# What Makes a Minibinder Better Against a Streptomyces DUF5133 Domain?

The target is a DUF5133 domain-containing protein from Streptomyces.

Target sequence: MLLPDRHLVADLLSRYRAWERLVLADPLDTTTRSRFEDVAYTLCVLMGQRTAREAIVKAEAYLRRIKPVPIFPEGTERVGPGVGDRP

Starting binder design: SVREMWEILVRFIEGFARLMRRVAGTRASRREKERIKREAIEDLRHRFEHKLEEAKRRGKVSEREAREIRREANRNMRLMEDL

Structure prediction before any mutation:
């Protein structure tokens, strides 16, 4: 299974946290809130999760690993039919 | 490359999020907003598929890699329809 590039996930998570801090610093700034919501949506979609909380958990777990573990939320297909990149 | 395809997918998702936020702020009906969403996702799917086929033709991704990327992109777009 192919996983999103770790640098992309790290960048997205970093942007999420930066916008979160800005929203907390000025809760009435609708532009800031809009940017925060856009990045939160993107993170959810990329990580296959319906909530930002779940997406963050997945992203953080992914980034902590030295070697990627397949993140395959489901279907009936088991991970690994193309095991070891056997082209 | 596979990295480049993921970068493209992320940019597409980000653009979609911005579009849907703009649409949410309009006076359009719920049904019309849903139609705009479906059309936007279909457009993104076609554009992403075009990029993926081009990458395959240029040897930047293998056939197996293209199939896996397509599967993941489709999963993401199904989630976008539901969110």
């Amino acid at each position: 299974m192919l996983l999103p590039d770790r640098h992309l996930v790290a960048d997205l998570l970093s942007r999420y946290r930066a916008w979160e801090r800005l929203v907390l610093a000025d809760p009435l700034d609708t532009t800031t809130r809009s940017r925060f919501e856009d990045v939160a949506y993107t993170l959810c979609v990329l990580m296959g999760q319906r909530t930002a909380r779940e997406a963050i958990v997945k992203a953080e777990a992914y980034l902590r690993r030295i070697k990627p573990v397949p993140i395959f939320p489901e279907g009936t297909e088991r991970v690994g039919p193309g095991v070891g990149d056997r082209p | 490359s596979v990295r480049e395809m993921w970068e493209i997918l992320v940019r597409f998702i980000e653009g979609f999020a911005r579009l849907m936020r703009r649409v949410a702020g309009t006076r359009a009906s719920r049904r019309e907003k849903e139609r705009i969403k479906r059309e936007a996702i279909e457009d993104l799917r076609h554009r992403f598929e075009h990029k993926l086929e081009e990458a395959k033709r240029r040897g930047k991704v293998s056939e197996r890699e293209a199939r896996e990327i397509r599967r993941e992109a489709n999963r993401n777009m199904r989630l976008m329809e539901d969110l």

Everything below is computed, not measured: the complexes are predicted structures, and each verdict on binding comes from those structures and the scores of their interfaces.

## Gly25 to Glu and Ala28 to Arg

What happens when two small binder residues, Gly25 at the end of helix 1 and Ala28 in the loop after it, become charged Glu and Arg? Almost nothing: the pair scores level with the incumbent, here the starting design, which stays in place. Neither old residue has a steady contact with the target, and neither new one finds any. Charge placed out of the target's reach probably has little to act on.

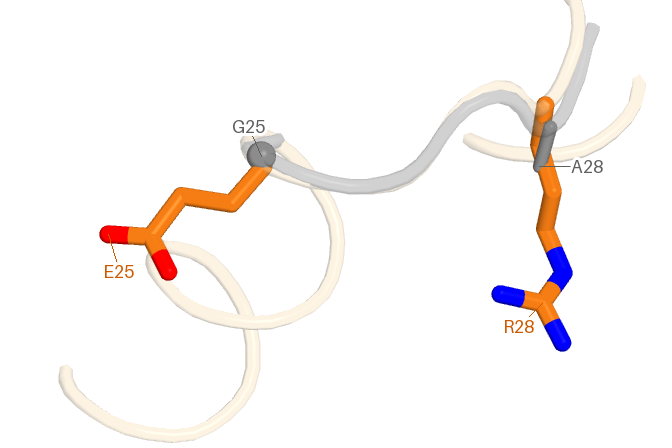
Close-up of Gly25 to Glu and Ala28 to Arg, old side chains gray and new ones orange, with no target residue near enough to be drawn. Throughout, dashed lines are the polar contacts of just the one model drawn; the text goes by what most predictions agree on, which may be fewer bonds.

## Glu14 to His, Met80 to Phe and Leu83 to Trp

Can the binder take three aromatic side chains at once, His14 in helix 1, Phe80 in helix 3 and Trp83 at the tail? The trio scores far below the incumbent, which is kept. Before the change, Glu14 forms a salt bridge with target Arg15 and lies against Thr42, Met80 sits on Tyr41 and Val45, and Leu83 covers Tyr41 and Arg50. Afterward the model finds no dependable placement, so new contacts can't be read. Added bulk may be part of the trouble, but the three replacements can't be separated.

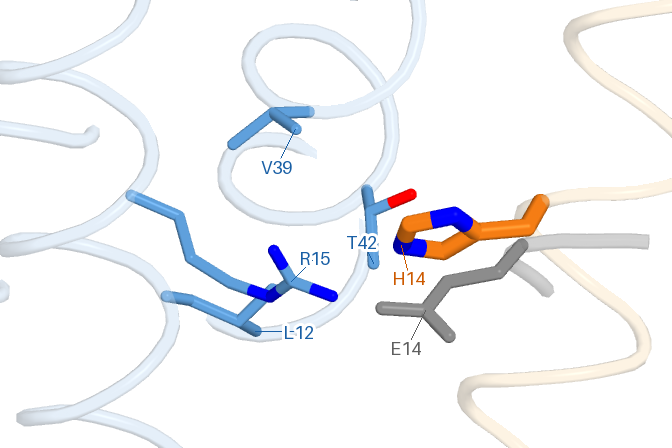
Close-up of Glu14 to His, with target residues Leu12, Arg15, Val39 and Thr42.

## Ile13 to Gln and Glu14 to Ala

What if neighbors in helix 1 swap character, greasy Ile13 becoming polar Gln and charged Glu14 becoming small Ala? This pair is predicted to impair binding severely, and the incumbent stands. Ile13 starts out nestled among target Tyr41, Thr42 and Val45, while Glu14 pairs with Arg15 and touches Thr42. With both replaced, the predicted complex loses its definition. A polar Gln probably suits that largely greasy pocket poorly, though the loss of Glu14's charge could matter as well.

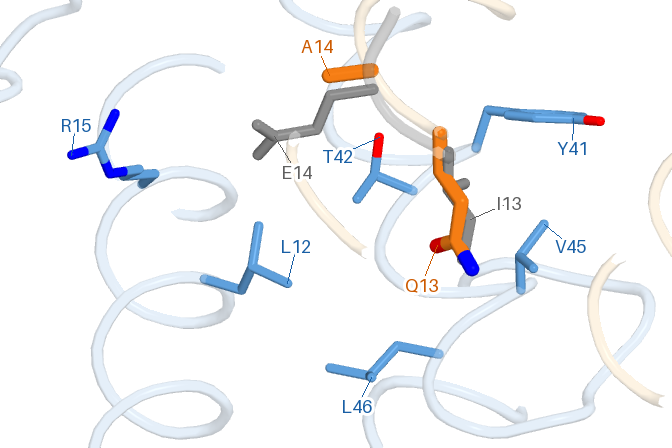
Close-up of Ile13 to Gln and Glu14 to Ala, with target residues Leu12, Arg15, Tyr41, Thr42, Val45 and Leu46.

## Ala17 to Asp and Leu79 to Val

Does a negative charge fit at position 17 of helix 1, if Leu79 in helix 3 is trimmed to Val at the same time? Together they are expected to hurt badly, so neither is carried forward. Ala17 rests on target Asp38 and Tyr41; Asp17 still meets Tyr41 but brings its negative charge close to Asp38, also negative. Val79 touches Val45 as well as Gly48, which Leu79 already contacts. The whole pose shifts, and Val10 lets go of Leu46 while Met80 lets go of Tyr41. Repulsion between the two acids is a likely contributor, not a proven one.

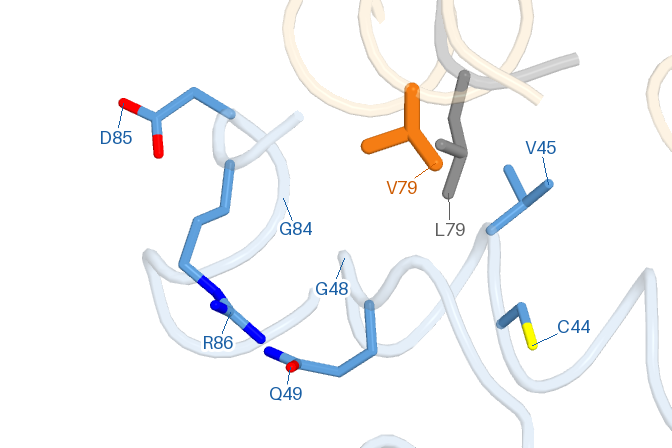
Close-up of Leu79 to Val, with target residues Cys44, Val45, Gly48, Gln49, Gly84, Asp85 and Arg86.

## Ala17 to Ile

If charge is set aside, would a larger greasy residue at position 17 grip better? No: Ile17 alone scores far below the incumbent, and Ala17 remains. The new side chain touches the same two target residues, Asp38 and Tyr41. The price appears around it, where Ile13, Phe16 and Met80 all lose their contact with Tyr41. The likeliest reading is one of size: the extra bulk leaves too little room for its neighbors to close around that tyrosine.

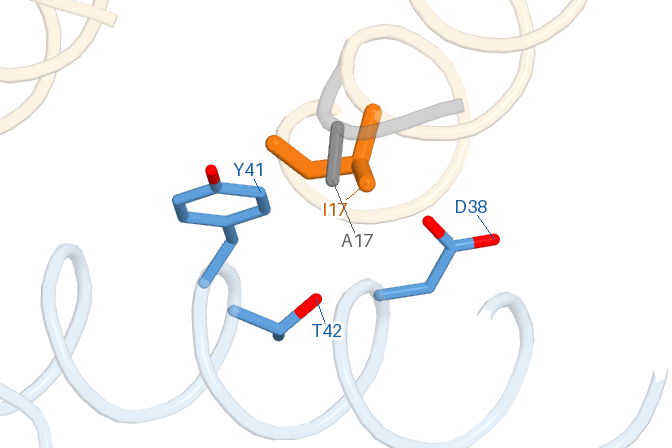
Close-up of Ala17 to Ile, with target residues Asp38, Tyr41 and Thr42.

## Arg64 to Ala

How much does a long, positively charged residue in helix 3 matter when it is cut back to Ala? Very little, it seems: the variant ranks about even with the incumbent, which is retained. Arg64 has no steady contact with the target, and Ala64 has none either. The prediction treats this position as a bystander.

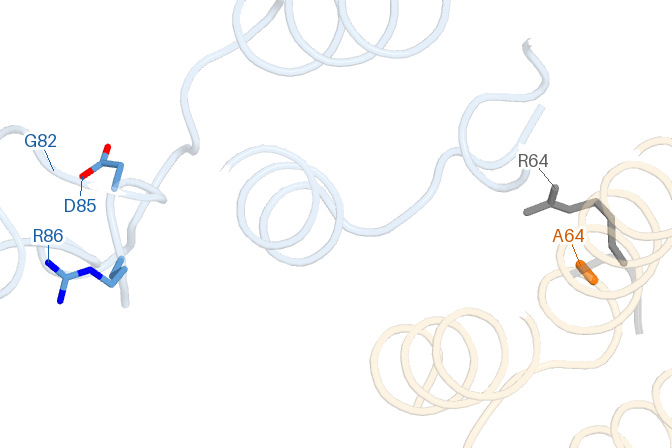
Close-up of Arg64 to Ala, with target residues Gly82, Asp85 and Arg86.

## Leu79 to Tyr

Leu79 lies near the end of helix 3; could Tyr, larger and able to hydrogen-bond, do more there? The replacement is predicted to impair binding, by a plain margin rather than a drastic one, and it is not kept. This is instructive, because Tyr79 gains contacts. Leu79 touches only target Gly48, whereas Tyr79 reaches Val45, Gly48 and Gln49 and hydrogen-bonds to the backbone of Gln49 and Arg50. Arg75 also gains a hydrogen bond, to the backbone of Leu46. Against that, Asp82 loses its salt bridge with Arg50, and Leu83 loses its hold on the same residue. The bulkier ring may disturb the tail, so local gains don't guarantee a better whole.

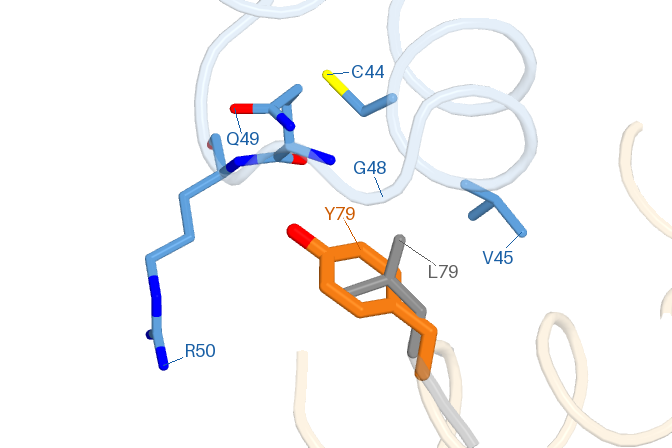
Close-up of Leu79 to Tyr, the old binder laid onto the new pose, with target residues Cys44, Val45, Gly48, Gln49 and Arg50.

## Ile13 to Val and Phe16 to Val

Are two greasy residues of helix 1 still good enough when both are shortened to Val? The double replacement falls far below the incumbent, so Ile13 and Phe16 stay. Val13 keeps target Thr42 and Val45 but gives up Tyr41, and Val16 loses the contact Phe16 makes with Tyr41. Elsewhere, Leu9 gains Leu46 and Met80 forms a hydrogen bond to Tyr41 through its own backbone, while Arg3 loses its salt bridge with Asp5 and Ala17 its contact with Asp38. Smaller side chains probably cover Tyr41 less well, though the trial can't say which one costs more.

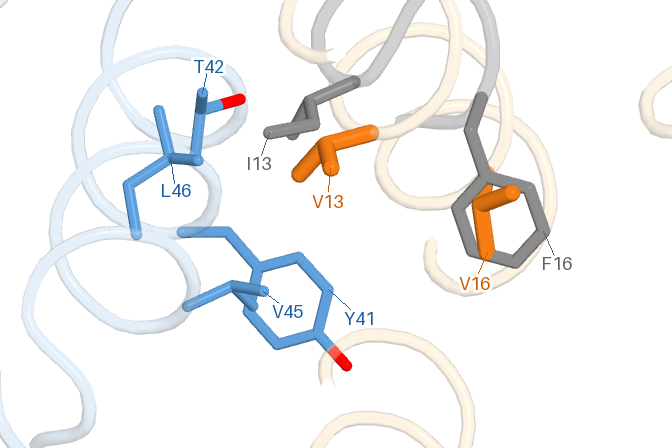
Close-up of Ile13 to Val and Phe16 to Val, with target residues Tyr41, Thr42, Val45 and Leu46.

## Glu65 to Asn

What could go wrong when Glu65, in helix 3, becomes the similarly sized but uncharged Asn? A great deal, according to the model: the variant is expected to hurt strongly, and Glu65 is kept. Yet Glu65 only grazes target Leu2, and with Asn65 the complex no longer settles into a reliable arrangement. So slight a contact doesn't explain so large a fall, and the reason stays open.

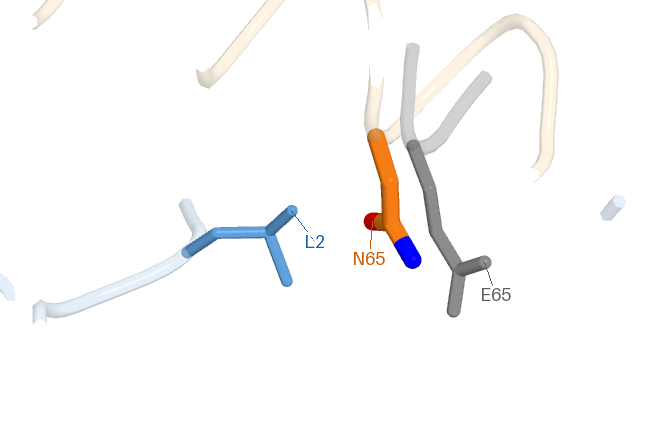
Close-up of Glu65 to Asn, the variant laid onto the earlier design's pose, with target residue Leu2.

## Glu7 to Arg, Glu14 to Met and Asn76 to Ala

Suppose two acids of helix 1 are replaced, Glu7 by Arg and Glu14 by Met, while Asn76 in helix 3 shrinks to Ala: does the interface hold? It scores far below the incumbent, and all three are dropped. Glu7's light touch on target Leu8 disappears. Met14 gives up the salt bridge with Arg15 for faint contacts with Leu12, Val39 and Thr42, and Ala76 only skims Val45, where Asn76 sits firmly. Val10 also loses Leu46, and Ile13 and Phe16 lose Tyr41. Any of the three could be to blame, so Met14 isn't condemned by this result.

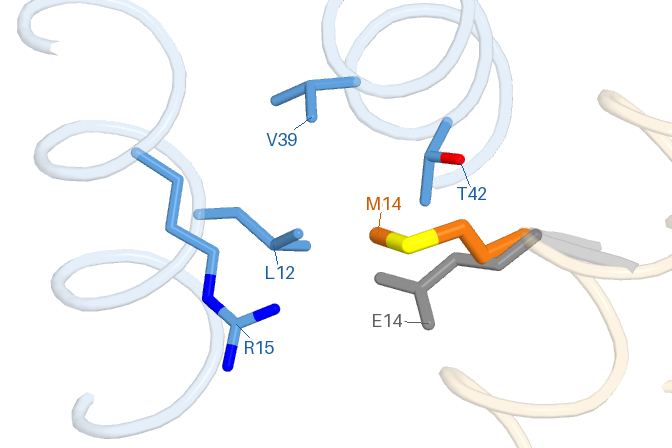
Close-up of Glu14 to Met, with target residues Leu12, Arg15, Val39 and Thr42.

## Arg3 to Pro, Ala17 to Asn and Arg18 to Phe

Can helix 1 absorb a Pro at position 3, an Asn at 17 and a Phe at 18? The set is predicted to impair binding by a wide margin, and the incumbent is unchanged. Arg3 has a salt bridge with target Asp5 and a hydrogen bond to His7, Ala17 rests on Asp38 and Tyr41, and Arg18 brushes Asp38. No trustworthy pose survives the changes. Both lost arginines carry positive charge near target acids, which is a plausible part of the cost, but the shares can't be divided.

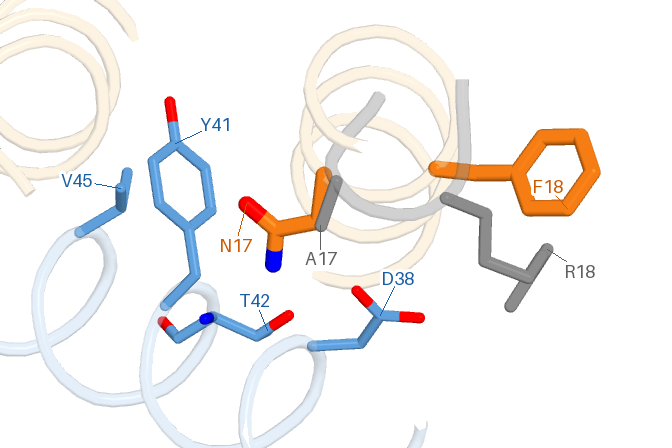
Close-up of Ala17 to Asn and Arg18 to Phe, the variant laid onto the earlier design's pose, with target residues Asp38, Tyr41, Thr42 and Val45.

## Phe12 to Gly

Phe12 is a large aromatic residue in helix 1; does removing its whole side chain matter? Surprisingly little: Gly12 scores about the same as the incumbent, which stays. Neither residue has a steady contact with the target, and the only recorded change is that Leu79 now touches Gln49. Gly often loosens a helix, so a neutral result here says nothing about how well the binder itself would fold.

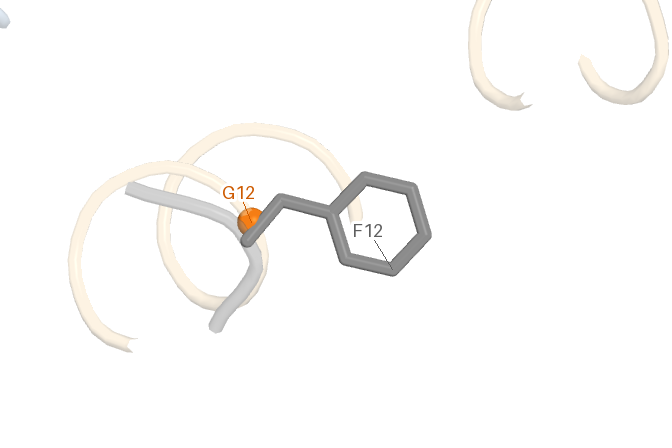
Close-up of Phe12 to Gly, with no target residue near enough to be drawn.

## Glu65 to Asp, Ile69 to Val and Met80 to Gln

Three milder-looking changes fall in helix 3: Glu65 shortens to Asp, Ile69 to Val, and Met80 turns into polar Gln. Do they pass unnoticed? Far from it; the trio is expected to hurt greatly and is set aside. Glu65 skims target Leu2, Ile69 rests squarely on it, and Met80 covers Tyr41 and Val45. Afterward the model can't place the binder with confidence. Swapping greasy Met80 for Gln is a reasonable suspect, given its greasy surroundings, but the other two share the blame.

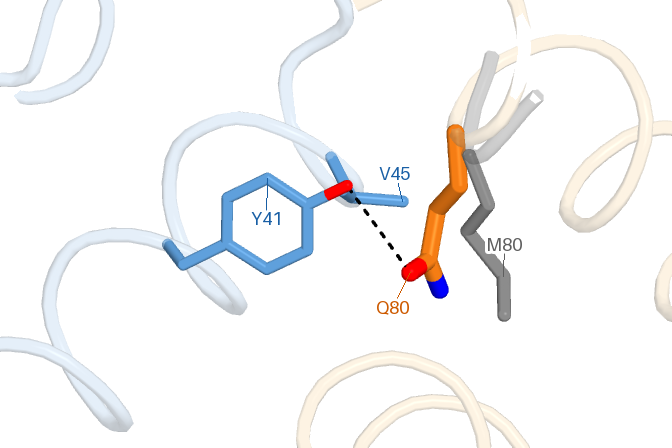
Close-up of Met80 to Gln, with target residues Tyr41 and Val45.

## Glu72 to Lys

What does reversing the charge at position 72 of helix 3 do? Lys72 scores far below the incumbent, so Glu72 remains. In the incumbent, Glu72 has no steady contact with the target, and with Lys72 the predicted pose becomes unreliable. The contacts therefore offer no explanation. The result speaks against Lys here, without showing that a negative charge is needed.

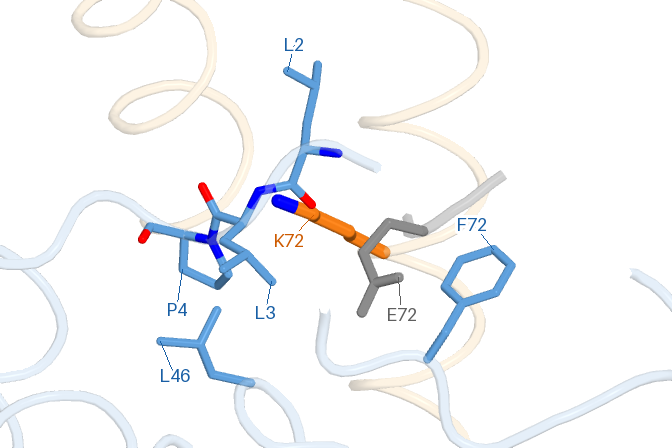
Close-up of Glu72 to Lys, the variant laid onto the earlier design's pose, with target residues Leu2, Leu3, Pro4, Leu46 and Phe72.

## Arg18 to Met, Arg21 to Phe and Asn76 to Tyr

Would the binder do better with two arginines of helix 1 made greasy, as Met18 and Phe21, and Asn76 of helix 3 enlarged to Tyr? The combination is predicted to impair binding heavily, and nothing is carried over. Arg21 has salt bridges with target Glu37 and Asp38 and also lies against Ser34; Arg18 brushes Asp38, and Asn76 sits on Val45. The new complex has no clear pose. Losing positive charge beside two acids likely hurts, though Tyr76 may contribute too.

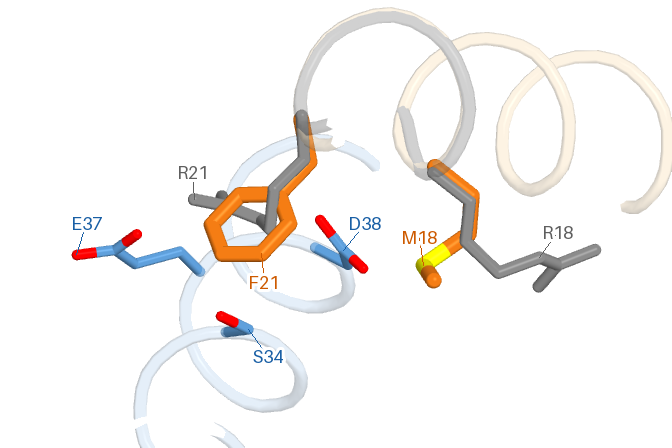
Close-up of Arg21 to Phe and Arg18 to Met, the variant laid onto the earlier design's pose, with target residues Ser34, Glu37 and Asp38.

## Trp6 to Gln

Trp6, near the start of helix 1, is big and aromatic; can slimmer, polar Gln replace it? Yes: this single replacement scores clearly above the incumbent and becomes the new one. Trp6 lies against target Leu3 and Pro4. Gln6 instead hydrogen-bonds, through its side chain, to the backbone of Leu3 and Asp5. Val10 loses Leu46 along the way, yet the total still improves. A polar side chain probably suits this stretch because the loop's backbone offers polar partners.

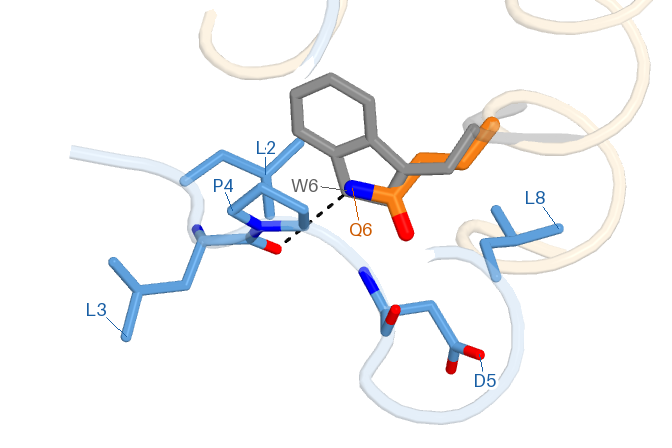
Close-up of Trp6 to Gln, with target residues Leu2, Leu3, Pro4, Asp5 and Leu8.

## Glu7 to Ala and Glu14 to Met

With Gln6 in place, what if Glu7 becomes Ala and Met returns at position 14? The pair is predicted to improve binding by a plain step, and both residues join the incumbent. Ala7 keeps the contact with target Leu8. Met14 loses the salt bridge with Arg15 but holds Thr42 and adds Asp38. Nearby, Val10 gains Leu12, and Gln6 gains Leu2 while dropping its bond to the backbone of Asp5. Greasier residues may suit this patch, but the credit belongs to the pair. Met14 evidently depends on its company, having been part of a much poorer set earlier.

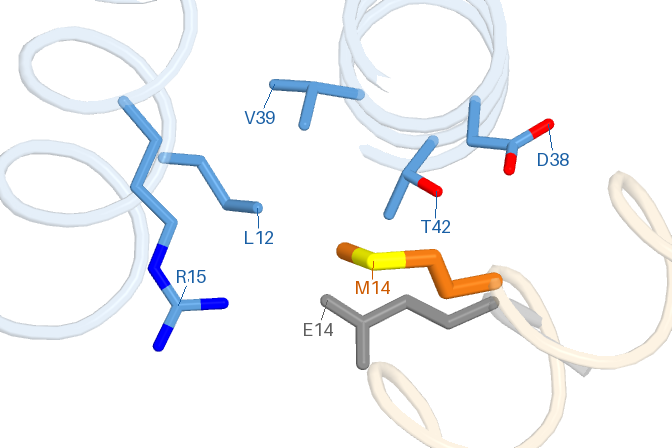
Close-up of Glu14 to Met, with target residues Leu12, Arg15, Asp38, Val39 and Thr42.

## Leu19 to Phe, Lys56 to Leu and Glu72 to Phe

Finally for helix 3, can position 72 turn aromatic, alongside Phe at 19 in helix 1 and Leu at 56 in helix 2? The trio scores above the incumbent by a clear margin and replaces it. Positions 19 and 56 have no steady target contact before or after. Glu72, which in this incumbent touches target Leu2, gives way to Phe72, which covers Leu2, Pro4 and Leu46. Arg3 gains a hydrogen bond to His7; Gln6 gains Pro4 and regains the backbone of Asp5 but leaves Leu2, and Asn76 loses a hydrogen bond to the backbone of Val45. A large greasy ring among greasy residues is a sensible reason for the gain, but the other two replacements can't be ruled out.

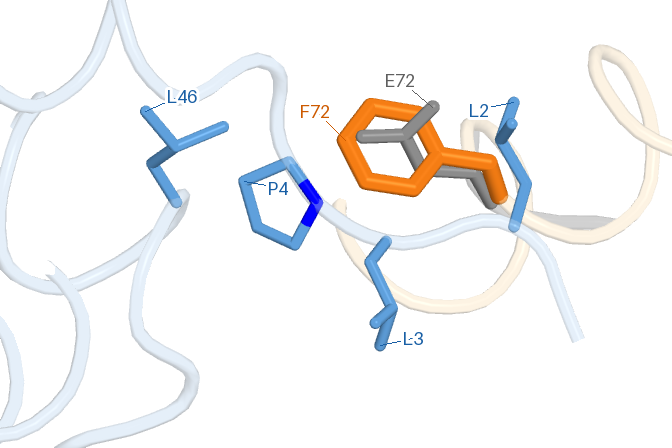
Close-up of Glu72 to Phe, with target residues Leu2, Leu3, Pro4 and Leu46.

## The best design and what this target wants

The overall best carries Gln6, Ala7, Met14, Phe19, Leu56 and Phe72, and is predicted to bind far better than the starting design.

Best design: SVREMQAILVRFIMGFARFMRRVAGTRASRREKERIKREAIEDLRHRFEHKLEEALRRGKVSEREAREIRRFANRNMRLMEDL

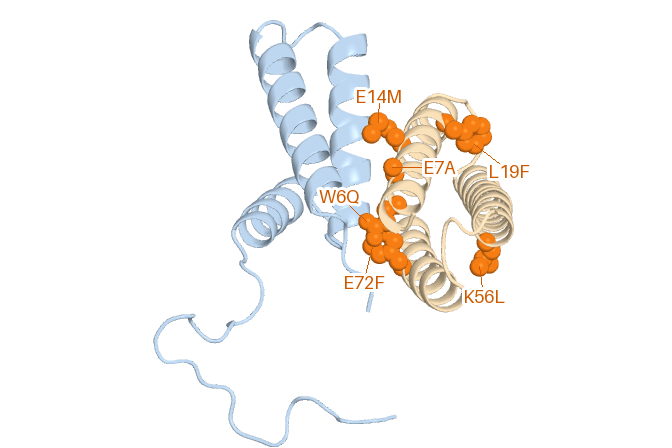
The whole final complex, target pale blue and binder pale orange, with the side chains that differ from the start as orange spheres.

What do the predictions favor? At the center, a greasy surface around target Tyr41, Thr42 and Val45, supplied by Ile13, Phe16 and Met80; every set that shrinks these residues or makes them polar scores much worse, though always with other changes present. Beside them, position 17 favors small Ala: Ile alone hurts badly, and the sets with Asp or Asn fare no better.

At the edge, positive charge suits the target's acids, with Arg3 facing Asp5, and Arg18 and Arg21 facing Asp38 and Glu37. Replacing these arginines goes badly each time, but never in isolation. Near the target's first residues, Gln6 is the best-supported gain, since it was tried alone. Phe72 looks promising over Leu2, Pro4 and Leu46, and Met14 works beside Ala7 and Gln6, both with shared credit.

What is best avoided is Lys at 72, Asn at 65 and Tyr at 79, even though Tyr79 adds contacts of its own. Positions out of the target's reach, such as 12 and 64, can often change at little predicted cost, but Glu72 began without a steady contact too, and Lys there was still costly.